# Swapping side chains on a minibinder for a CheW-like protein

The target is a CheW-like domain-containing protein from Pseudoalteromonas.

Target sequence: MNESQTDIEHLQQKGELRYLFVKVGHDHFGIPIDSVKEVIELVETTMVPMCTDVIRGVINVRGSVIPVLDLQSRLGLKSTTPYDKYSCIVLYDFYDQSLEESMTLGMLVNSVVSIEFIDLNNLESSPSFGSNIPRHFEWKMAKINNKLTTLLDITKVLNVNEINSSLKHEQEQFFIDYCQR

Starting binder: MFFERLRKLSDPEQEYALELYEVFEENGPVTEEDIKSIFQIARILVGGVSEEDVREMFREALSQ

Computed backbone of the complex, before any changes:
């Protein structure tokens, strides 16, 4: 086994992984639960300059001002579902190497589904066909209730440099449209 | 310290952070938690734009 197997062993020393399953659009995805700080109900975001459909704005959680990432937009889903009263913001902690600091991001999801314990031996590779999201966001597949469900590569999904690059293209388009209107 | 930490940001990110700092400062003393928030927001939102683009976006946003 190589570098990828070392990461798995570090995360799951008990032989299983804990994942939070969420509904994003019409699909379900797994997010590693260990770095989930909390899940809160959807609250109205406050816009700041340069917000886009990927970063909708900010929220204030007990004095912390946290940016909110729209997971439907980040994953590039073509068929989206409106957010409603069952929608949630998943507060997720990660480390930014450039700032050398921990960061918190809110991930807006259509709903929280379940918490599942995933046996490392039951992980399957992503299929080579029919992916609804960019392949580099897919880590593995897990069988949940006889259905293969995608486990997100959360480090790629929340990679600030990639979010920046994606926002660069969207910001340029948004800025042009804003000026014409 | 806020200014020492700015140099970890790109030039457009620094401009964004400075502008946002002023917005926070209008609401009271800027805390360490606020500074962390400011850097997170700047780091995540600003990409591929110039300092002038940042200034223009803040001017438009604050004028409403």
């Amino acid at each position: 086994m190589n570098e990828s197997q070392t990461d798995i062993e570090h995360l799951q020393q008990k032989g299983e992984l804990r994942y939070l399953f969420v509904k994003v659009g019409h699909d379900h995805f797994g997010i590693p639960i260990d770095s989930v700080k909390e899940v809160i109900e959807l609250v109205e975001t406050t816009m700041v300059p340069m917000c886009t459909d990927v970063i909708r704005g900010v929220i204030n959680v007990r004095g912390s001002v946290i940016p909110v990432l729209d997971l439907q937009s980040r994953l590039g889903l073509k068929s989206t579902t409106p957010y409603d009263k069952y929608s949630c913001i998943v507060l997720y902690d990660f480390y930014d190497q450039s700032l050398e600091e921990s960061m918190t991001l809110g991930m807006l999801v259509n709903s929280v589904v379940s918490i599942e314990f995933i046996d490392l031996n039951n992980l399957e590779s992503s299929p080579s066909f029919g992916s609804n999201i960019p392949r580099h966001f897919e880590w593995k597949m897990a069988k949940i209730n006889n259905k293969l469900t995608t486990l997100l590569d959360i480090t790629k999904v929340l990679n600030v440099n990639e979010i920046n690059s994606s926002l660069k293209h969207e910001q340029e388009q948004f800025f042009i449209d804003y000026c014409q209107r | 310290m806020f200014f020492e930490r700015l140099r970890k940001l790109s030039d457009p990110e620094q401009e964004y952070a400075l502008e946002l700092y002023e917005v926070f400062e209008e609401n009271g003393p800027v805390t360490e938690e606020d500074i962390k928030s400011i850097f997170q927001i700047a780091r995540i939102l600003v990409g591929g734009v110039s300092e002038e683009d940042v200034r223009e976006m803040f001017r438009e946003a604050l004028s409403q």

Every structure and outcome here comes from a computer prediction, not from a measurement at the bench.

## M57I

Met57, in the binder's fourth helix, rests against the target's Met50 and Phe174. What should we expect M57I to do to binding?

Probably weaken it a great deal, according to the prediction. The variant finds no reliable placement on the target. A branched isoleucine may lack methionine's reach and flexibility.

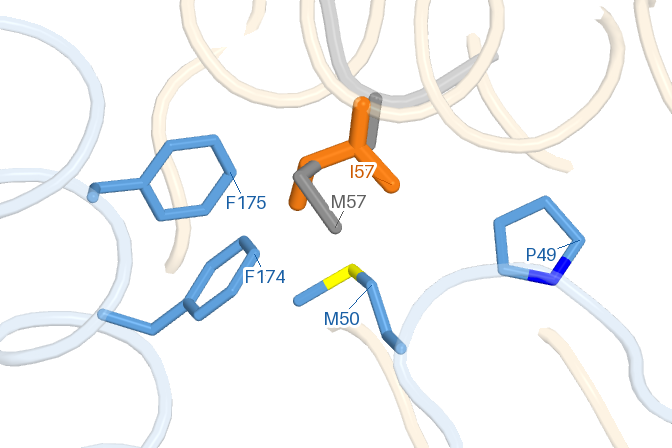
M57I near the target's Met50 and Phe174, with the old side chain in gray, the new one in orange and target residues in blue. Dashes in these pictures mark polar contacts in a single prediction; some don't hold up in repeat predictions, and the text doesn't count them.

## D53R

The binder's Asp53, also in helix 4, has no lasting contact with the target. Does D53R make a weaker binder?

Yes, it is predicted to. Arg53 forms a salt bridge with the target's Glu172 but also lies against the positively charged Lys168, and the binder's Arg43 loses its backbone hydrogen bond to Asn164. The new salt bridge apparently doesn't repay the cost of the swap.

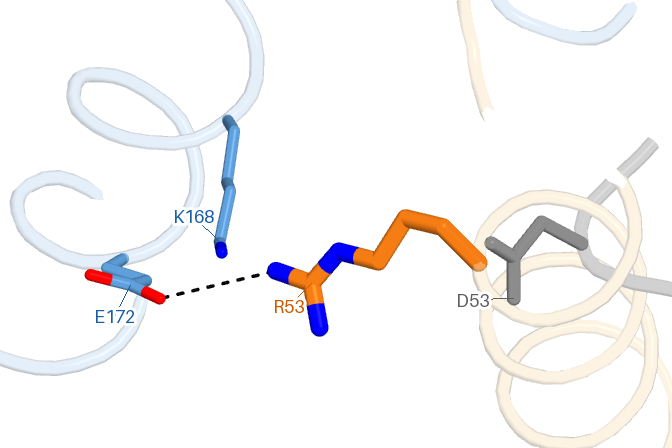
D53R with the target's Lys168 and Glu172, the old binder laid onto the new pose.

## Y16M+V49I+F58Y

The binder's Tyr16 hydrogen-bonds to the backbone of the target's Pro49 and leans on Pro49 and Met50. Its Val49 touches Met50, and its Phe58 touches Pro49. Would we regret ordering Y16M+V49I+F58Y?

Probably: predicted binding is far worse, with no convincing complex. All three swaps disturb the grip on one target loop, so the blame can't be divided.

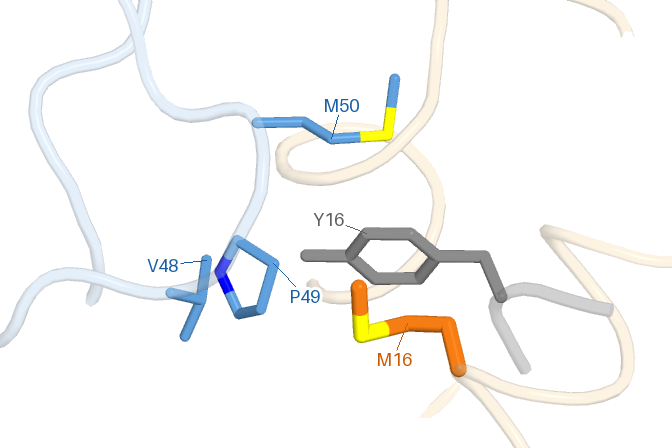
Y16M near the target's Pro49 and Met50, the variant laid onto the earlier pose.

## L45F+M57I

Leu45, at the end of the binder's helix 3, touches the target's Ile55 and hydrogen-bonds through its backbone to Gln171. Met57 sits on Met50 and Phe174. Does L45F+M57I raise binding?

It doesn't; predicted binding falls sharply and the placement is unreliable. M57I did that alone, so all we learn about Phe45 is that it offers no rescue.

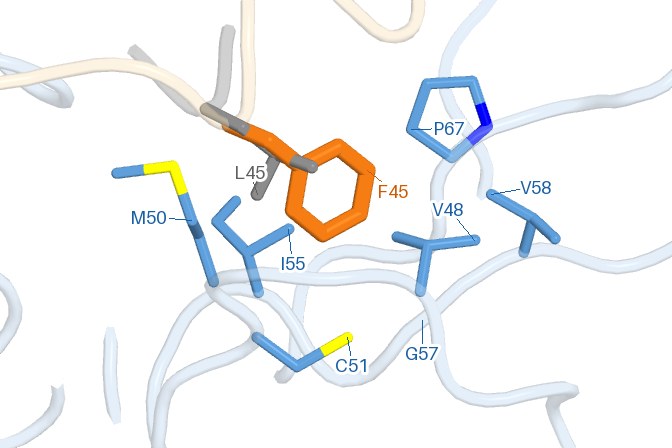
L45F near the target's Met50, Ile55 and Pro67.

## E56I

Glu56, in the binder's helix 4, only grazes the target's Phe175. What might E56I do to binding, if anything?

It is predicted to strengthen it greatly, and this becomes the best design so far. Ile56 itself makes no steady contact, but the binder shifts. Its Gln40 gains the target's Pro67 and its Leu45 gains Met50, while Tyr16 leaves Pro49 and Met50, and Glu32 comes near the like-charged Glu101. The benefit seems indirect, perhaps coming from the new seating.

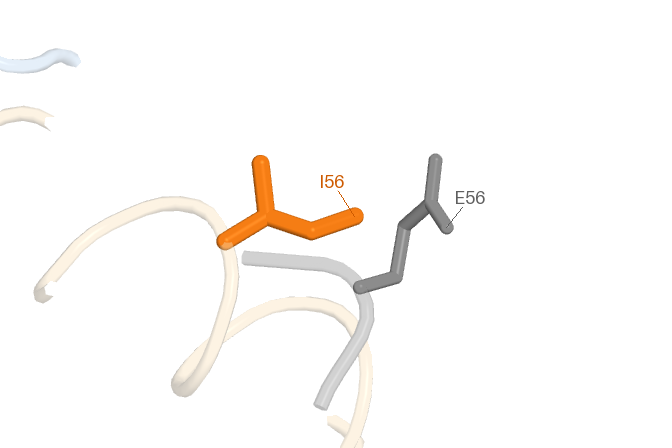
E56I, the old binder laid onto the new pose, with no target residue close enough to draw.

## D34Q+G48R+V54G

On the E56I design, Asp34 in helix 3 brushes the target's Gly63, the loop residue Gly48 makes a backbone hydrogen bond to Gln171, and Val54 in helix 4 has no steady partner. Is D34Q+G48R+V54G a weaker binder?

Not weaker, just about equivalent in the prediction, so it isn't kept. Gln34 hydrogen-bonds to Gly63's backbone, and Arg48 bonds to Asn164 and lies along Leu167 and Lys168. Those gains may be offset as the binder's Leu45 and Met57 let go of Met50.

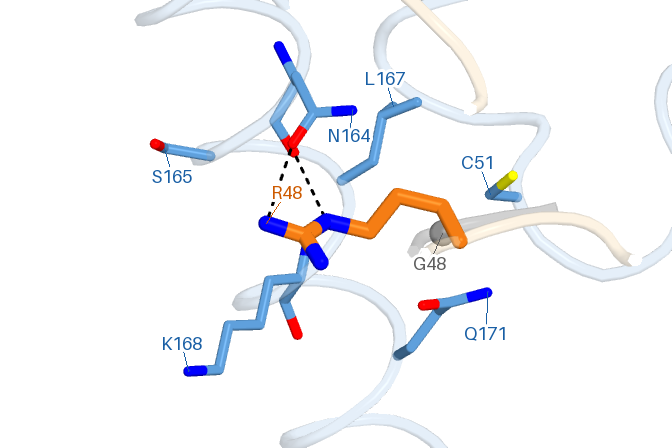
G48R with the target's Asn164, Leu167, Lys168 and Gln171.

## G48R+A61V

The binder's Gly48 bonds to the target's Gln171. Ala61, in helix 4, touches Val65 and makes a backbone hydrogen bond to Asn60. Is G48R+A61V an order we'd regret?

Probably, as computed binding is much worse. Arg48 now touches only Lys168, and Val61 trades Asn60 and Val65 for the target's Val48. Arg48 was tolerated in the previous variant, which casts suspicion on the extra bulk at 61 without proving it.

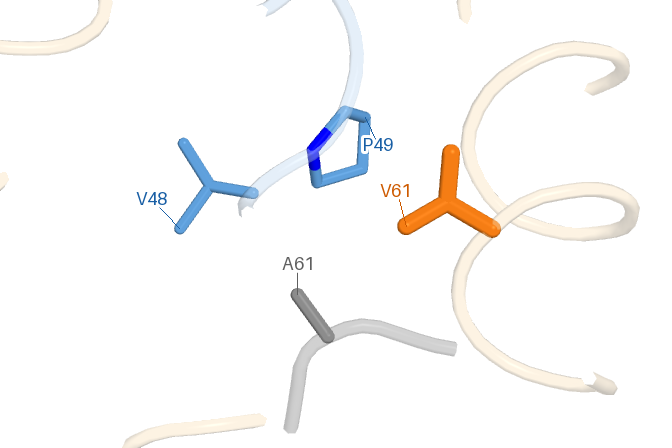
A61V with the target's Val48 and Pro49, the old binder laid onto the new pose.

## L9Y+R43Y

The binder's loop residue Leu9 touches the target's Leu99. Arg43, in helix 3, forms a salt bridge with Asp96, hydrogen-bonds to Ser98 and rests on Leu99 and Val160. Does L9Y+R43Y improve binding?

No, it lowers predicted binding. Tyr9 stays on Leu99, and Tyr43 keeps most of arginine's partners while adding Asn161 and Met103. A neutral ring cannot make the Asp96 salt bridge, though, which is a plausible cost.

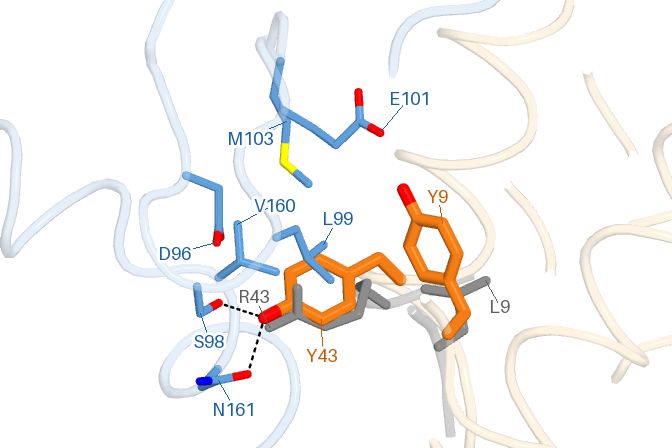
R43Y and L9Y with the target's Asp96, Ser98, Leu99 and Val160.

## Q40I

Gln40, midway along the binder's helix 3, lies on the target's Pro67 and Met103 and hydrogen-bonds to the backbone of Thr104. What would you expect from Q40I?

Weaker binding is the prediction. Ile40 nestles among Phe94, Met103, Leu105 and Val160 but has no polar tip for Thr104. The binder shifts, returning Tyr16 to Pro49 and Met50 and breaking Arg43's salt bridge with Asp96. The greasy contacts seem not to replace the polar ones.

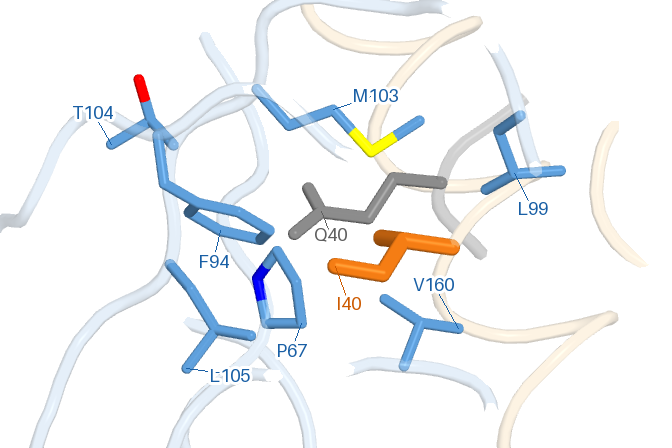
Q40I with the target's Phe94, Met103, Thr104 and Leu105.

## D53R on the E56I design

The binder's Asp53 still has no steady partner. Does D53R weaken binding in this setting?

Yes, predicted binding drops again. Arg53 now touches the target's Phe175, and the binder shifts, with Tyr16 back on Pro49 and Met50 and Gln40 off Pro67. Arginine has lost with different neighbours each time, so its contacts offer no common explanation.

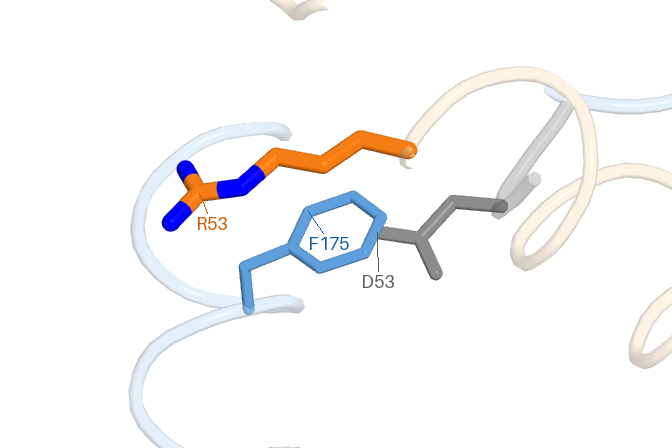
D53R with the target's Phe175, the old binder laid onto the new pose.

## K8P

Lys8, in the binder's first helix, touches the target's Leu99, hydrogen-bonds to its backbone and forms a salt bridge with Glu100. Would ordering K8P be a mistake?

Probably: predicted binding is far worse, with no dependable pose. Proline removes the charge and reach, and may also distort the helix.

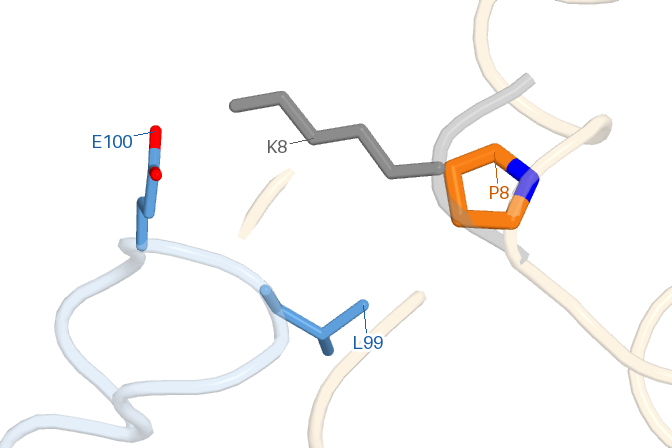
K8P near the target's Leu99 and Glu100, the variant laid onto the earlier pose.

## I41T+I44L

In the binder's helix 3, Ile41 touches the target's Pro67. Ile44 touches Ile55 and Val160, with a backbone hydrogen bond to Asn164. Does I41T+I44L raise binding?

It does in the prediction, and becomes the best design so far. Thr41 only grazes Pro67, while Leu44 reaches Pro67, Val160 and Ile163 and keeps the Asn164 bond. Leucine may fit this hydrophobic patch better beside a smaller neighbour, though neither swap is tested alone.

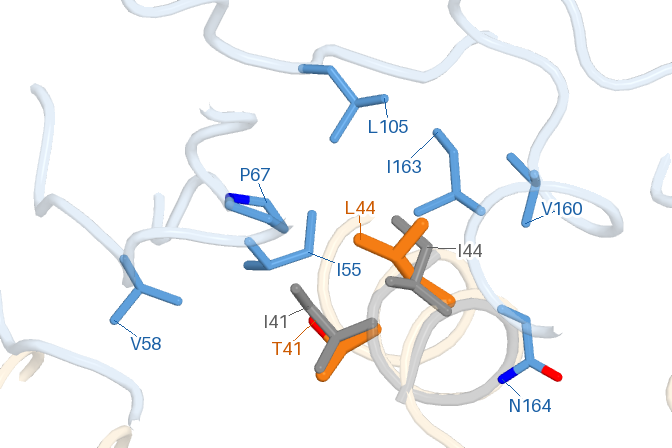
I44L and I41T with the target's Pro67, Val160, Ile163 and Asn164.

## E33R+Q40N+L62H

The binder now carries E56I+I41T+I44L. Its Glu33 skims the target's Ser64, Gln40 lies on Pro67, Met103 and Leu105 while bonding to Thr104, and Leu62 in helix 4 touches Val65. How should E33R+Q40N+L62H affect binding?

It is predicted to weaken it badly. Arg33 bonds to the backbone of the target's Arg62. Asn40 bonds to the backbones of Val65 and Thr104 but loses glutamine's hydrophobic partners, and His62 leaves Val65. Lost packing may outweigh the added hydrogen bonds.

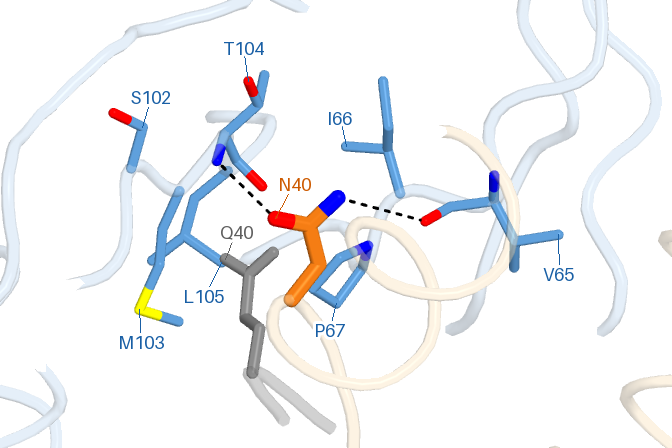
Q40N with the target's Val65, Pro67, Met103 and Thr104.

## Q40M+L44V+L45H

The binder's Gln40 packs around the target's Met103 and bonds to Thr104. Leu44 meets Pro67, Val160, Ile163 and Asn164, and Leu45 touches Met50. Does Q40M+L44V+L45H make a weaker binder?

Yes, a much weaker one by prediction. Met40 packs broadly but loses the Thr104 bond. Val44 touches Ile55 and Pro67 but gives up Val160, Ile163 and Asn164, while His45 stays on Met50. The missing polar tip and the shorter reach could both matter.

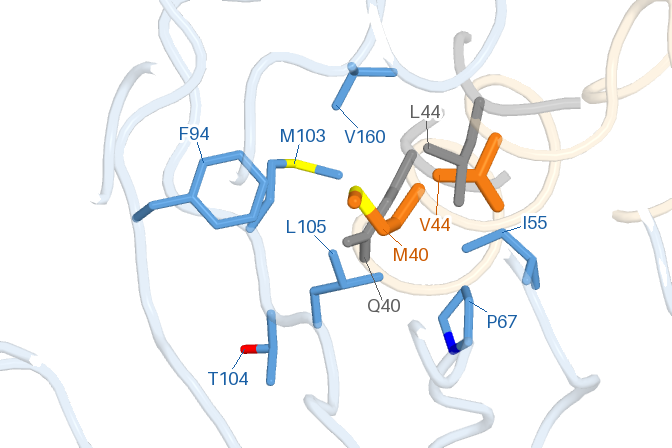
Q40M and L44V with the target's Pro67, Met103, Thr104 and Val160.

## R5Q+L9Y+K36R

The binder's Arg5, in helix 1, forms a salt bridge with the target's Glu101. Leu9 touches Leu99, and Lys36 in helix 3 grazes Glu101, Ser102 and Met103. Would we regret R5Q+L9Y+K36R?

Probably, since modelled binding is far worse. Tyr9 adds a hydrogen bond to Glu101, but Gln5 and Arg36 hold on to nothing. The binder shifts, and its Lys8 abandons Leu99 and Glu100 for Glu101. Removing a positive charge beside this acidic stretch may contribute.

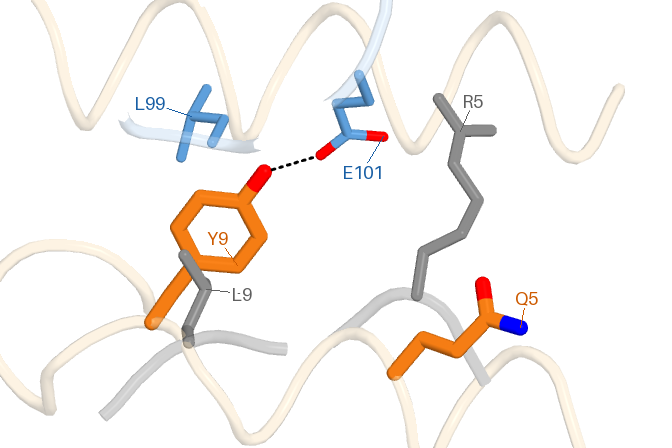
L9Y and R5Q with the target's Leu99 and Glu101, the old binder laid onto the new pose.

## R43K+L45I+G47P

The binder's Arg43 pairs with the target's Asp96, bonds to Ser98 and Asn161, and rests on Leu99 and Val160. Leu45 touches Met50, and the loop residue Gly47 brushes Lys168. Does R43K+L45I+G47P increase binding?

No, predicted binding plunges and no trustworthy pose emerges. Lysine keeps the charge but lacks arginine's broad hydrogen-bonding head, isoleucine branches close to the backbone, and proline stiffens the loop. Any of these could be responsible.

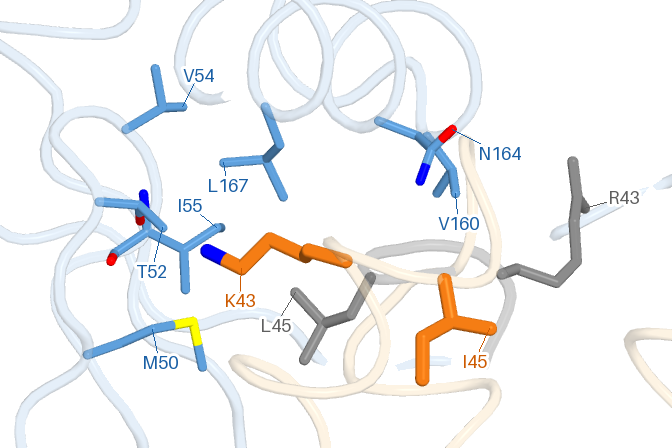
R43K and L45I near the target's Met50, Ile55 and Val160, the variant laid onto the earlier pose.

## F24Y+D34Q+S50P

Phe24, in the binder's helix 2, rests on the target's Val65. Asp34 brushes Gly63, and the loop residue Ser50 has no steady contact. What do you expect from F24Y+D34Q+S50P?

Stronger binding is predicted, and the swaps are kept. Tyr24 stays on Val65 and adds a hydrogen bond to its backbone, Gln34 bonds to Gly63's backbone, and Pro50 remains without a steady partner. The new bonds plausibly help, but no swap is isolated, and D34Q also appeared in a variant with no net gain.

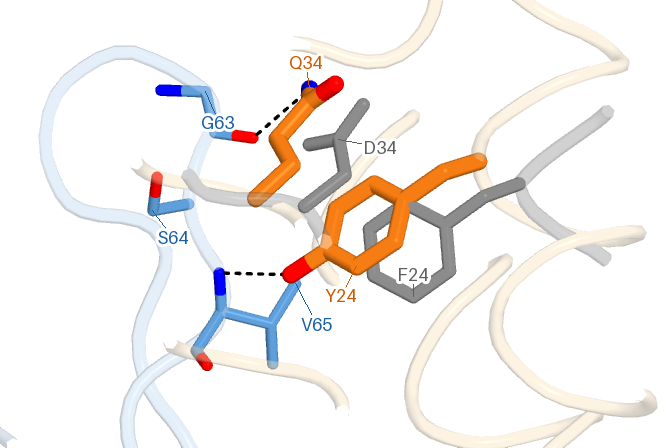
F24Y and D34Q with the target's Gly63, Ser64 and Val65.

## What this target wants

The best design overall carries F24Y+D34Q+I41T+I44L+S50P+E56I. It has a confidently modelled interface and is predicted to bind far better than the starting design.

Final binder: MFFERLRKLSDPEQEYALELYEVYEENGPVTEEQIKSIFQTARLLVGGVPEEDVRIMFREALSQ

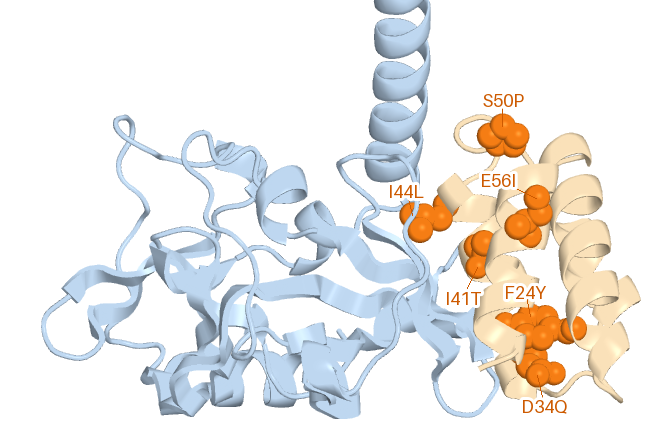
The final complex, with the target in pale blue, the binder in pale orange and the changed side chains as orange spheres.

The predictions favor an interface built around the binder's helix 3. Position 40 suits glutamine, long enough to pack on the target's Met103 and polar enough to bond to Thr104. Position 43 suits arginine, paired with Asp96 and Ser98. Leucine at 44, beside a small Thr41, fills the patch formed by Ile55, Pro67, Val160 and Ile163.

Around that core, they favor positive charges at binder positions 5 and 8, facing the target's Glu101 and Glu100, and hydrogen-bond donors such as Tyr24 and Gln34 for the backbone at Val65 and Gly63. The binder's Leu45 and Met57 cover the target's Met50, while Phe58, a small Ala61 and Leu62 cover Val65. Isoleucine at 56 brings a large predicted gain without steady contact of its own.

The predictions argue against proline at 8, arginine at 53, isoleucine at 57 and a purely hydrophobic residue at 40. Variants that shorten 40 or 44, or replace Arg43, also fare worse, though always alongside other swaps. A new contact is no guarantee of better predicted binding, so check what each swap displaces.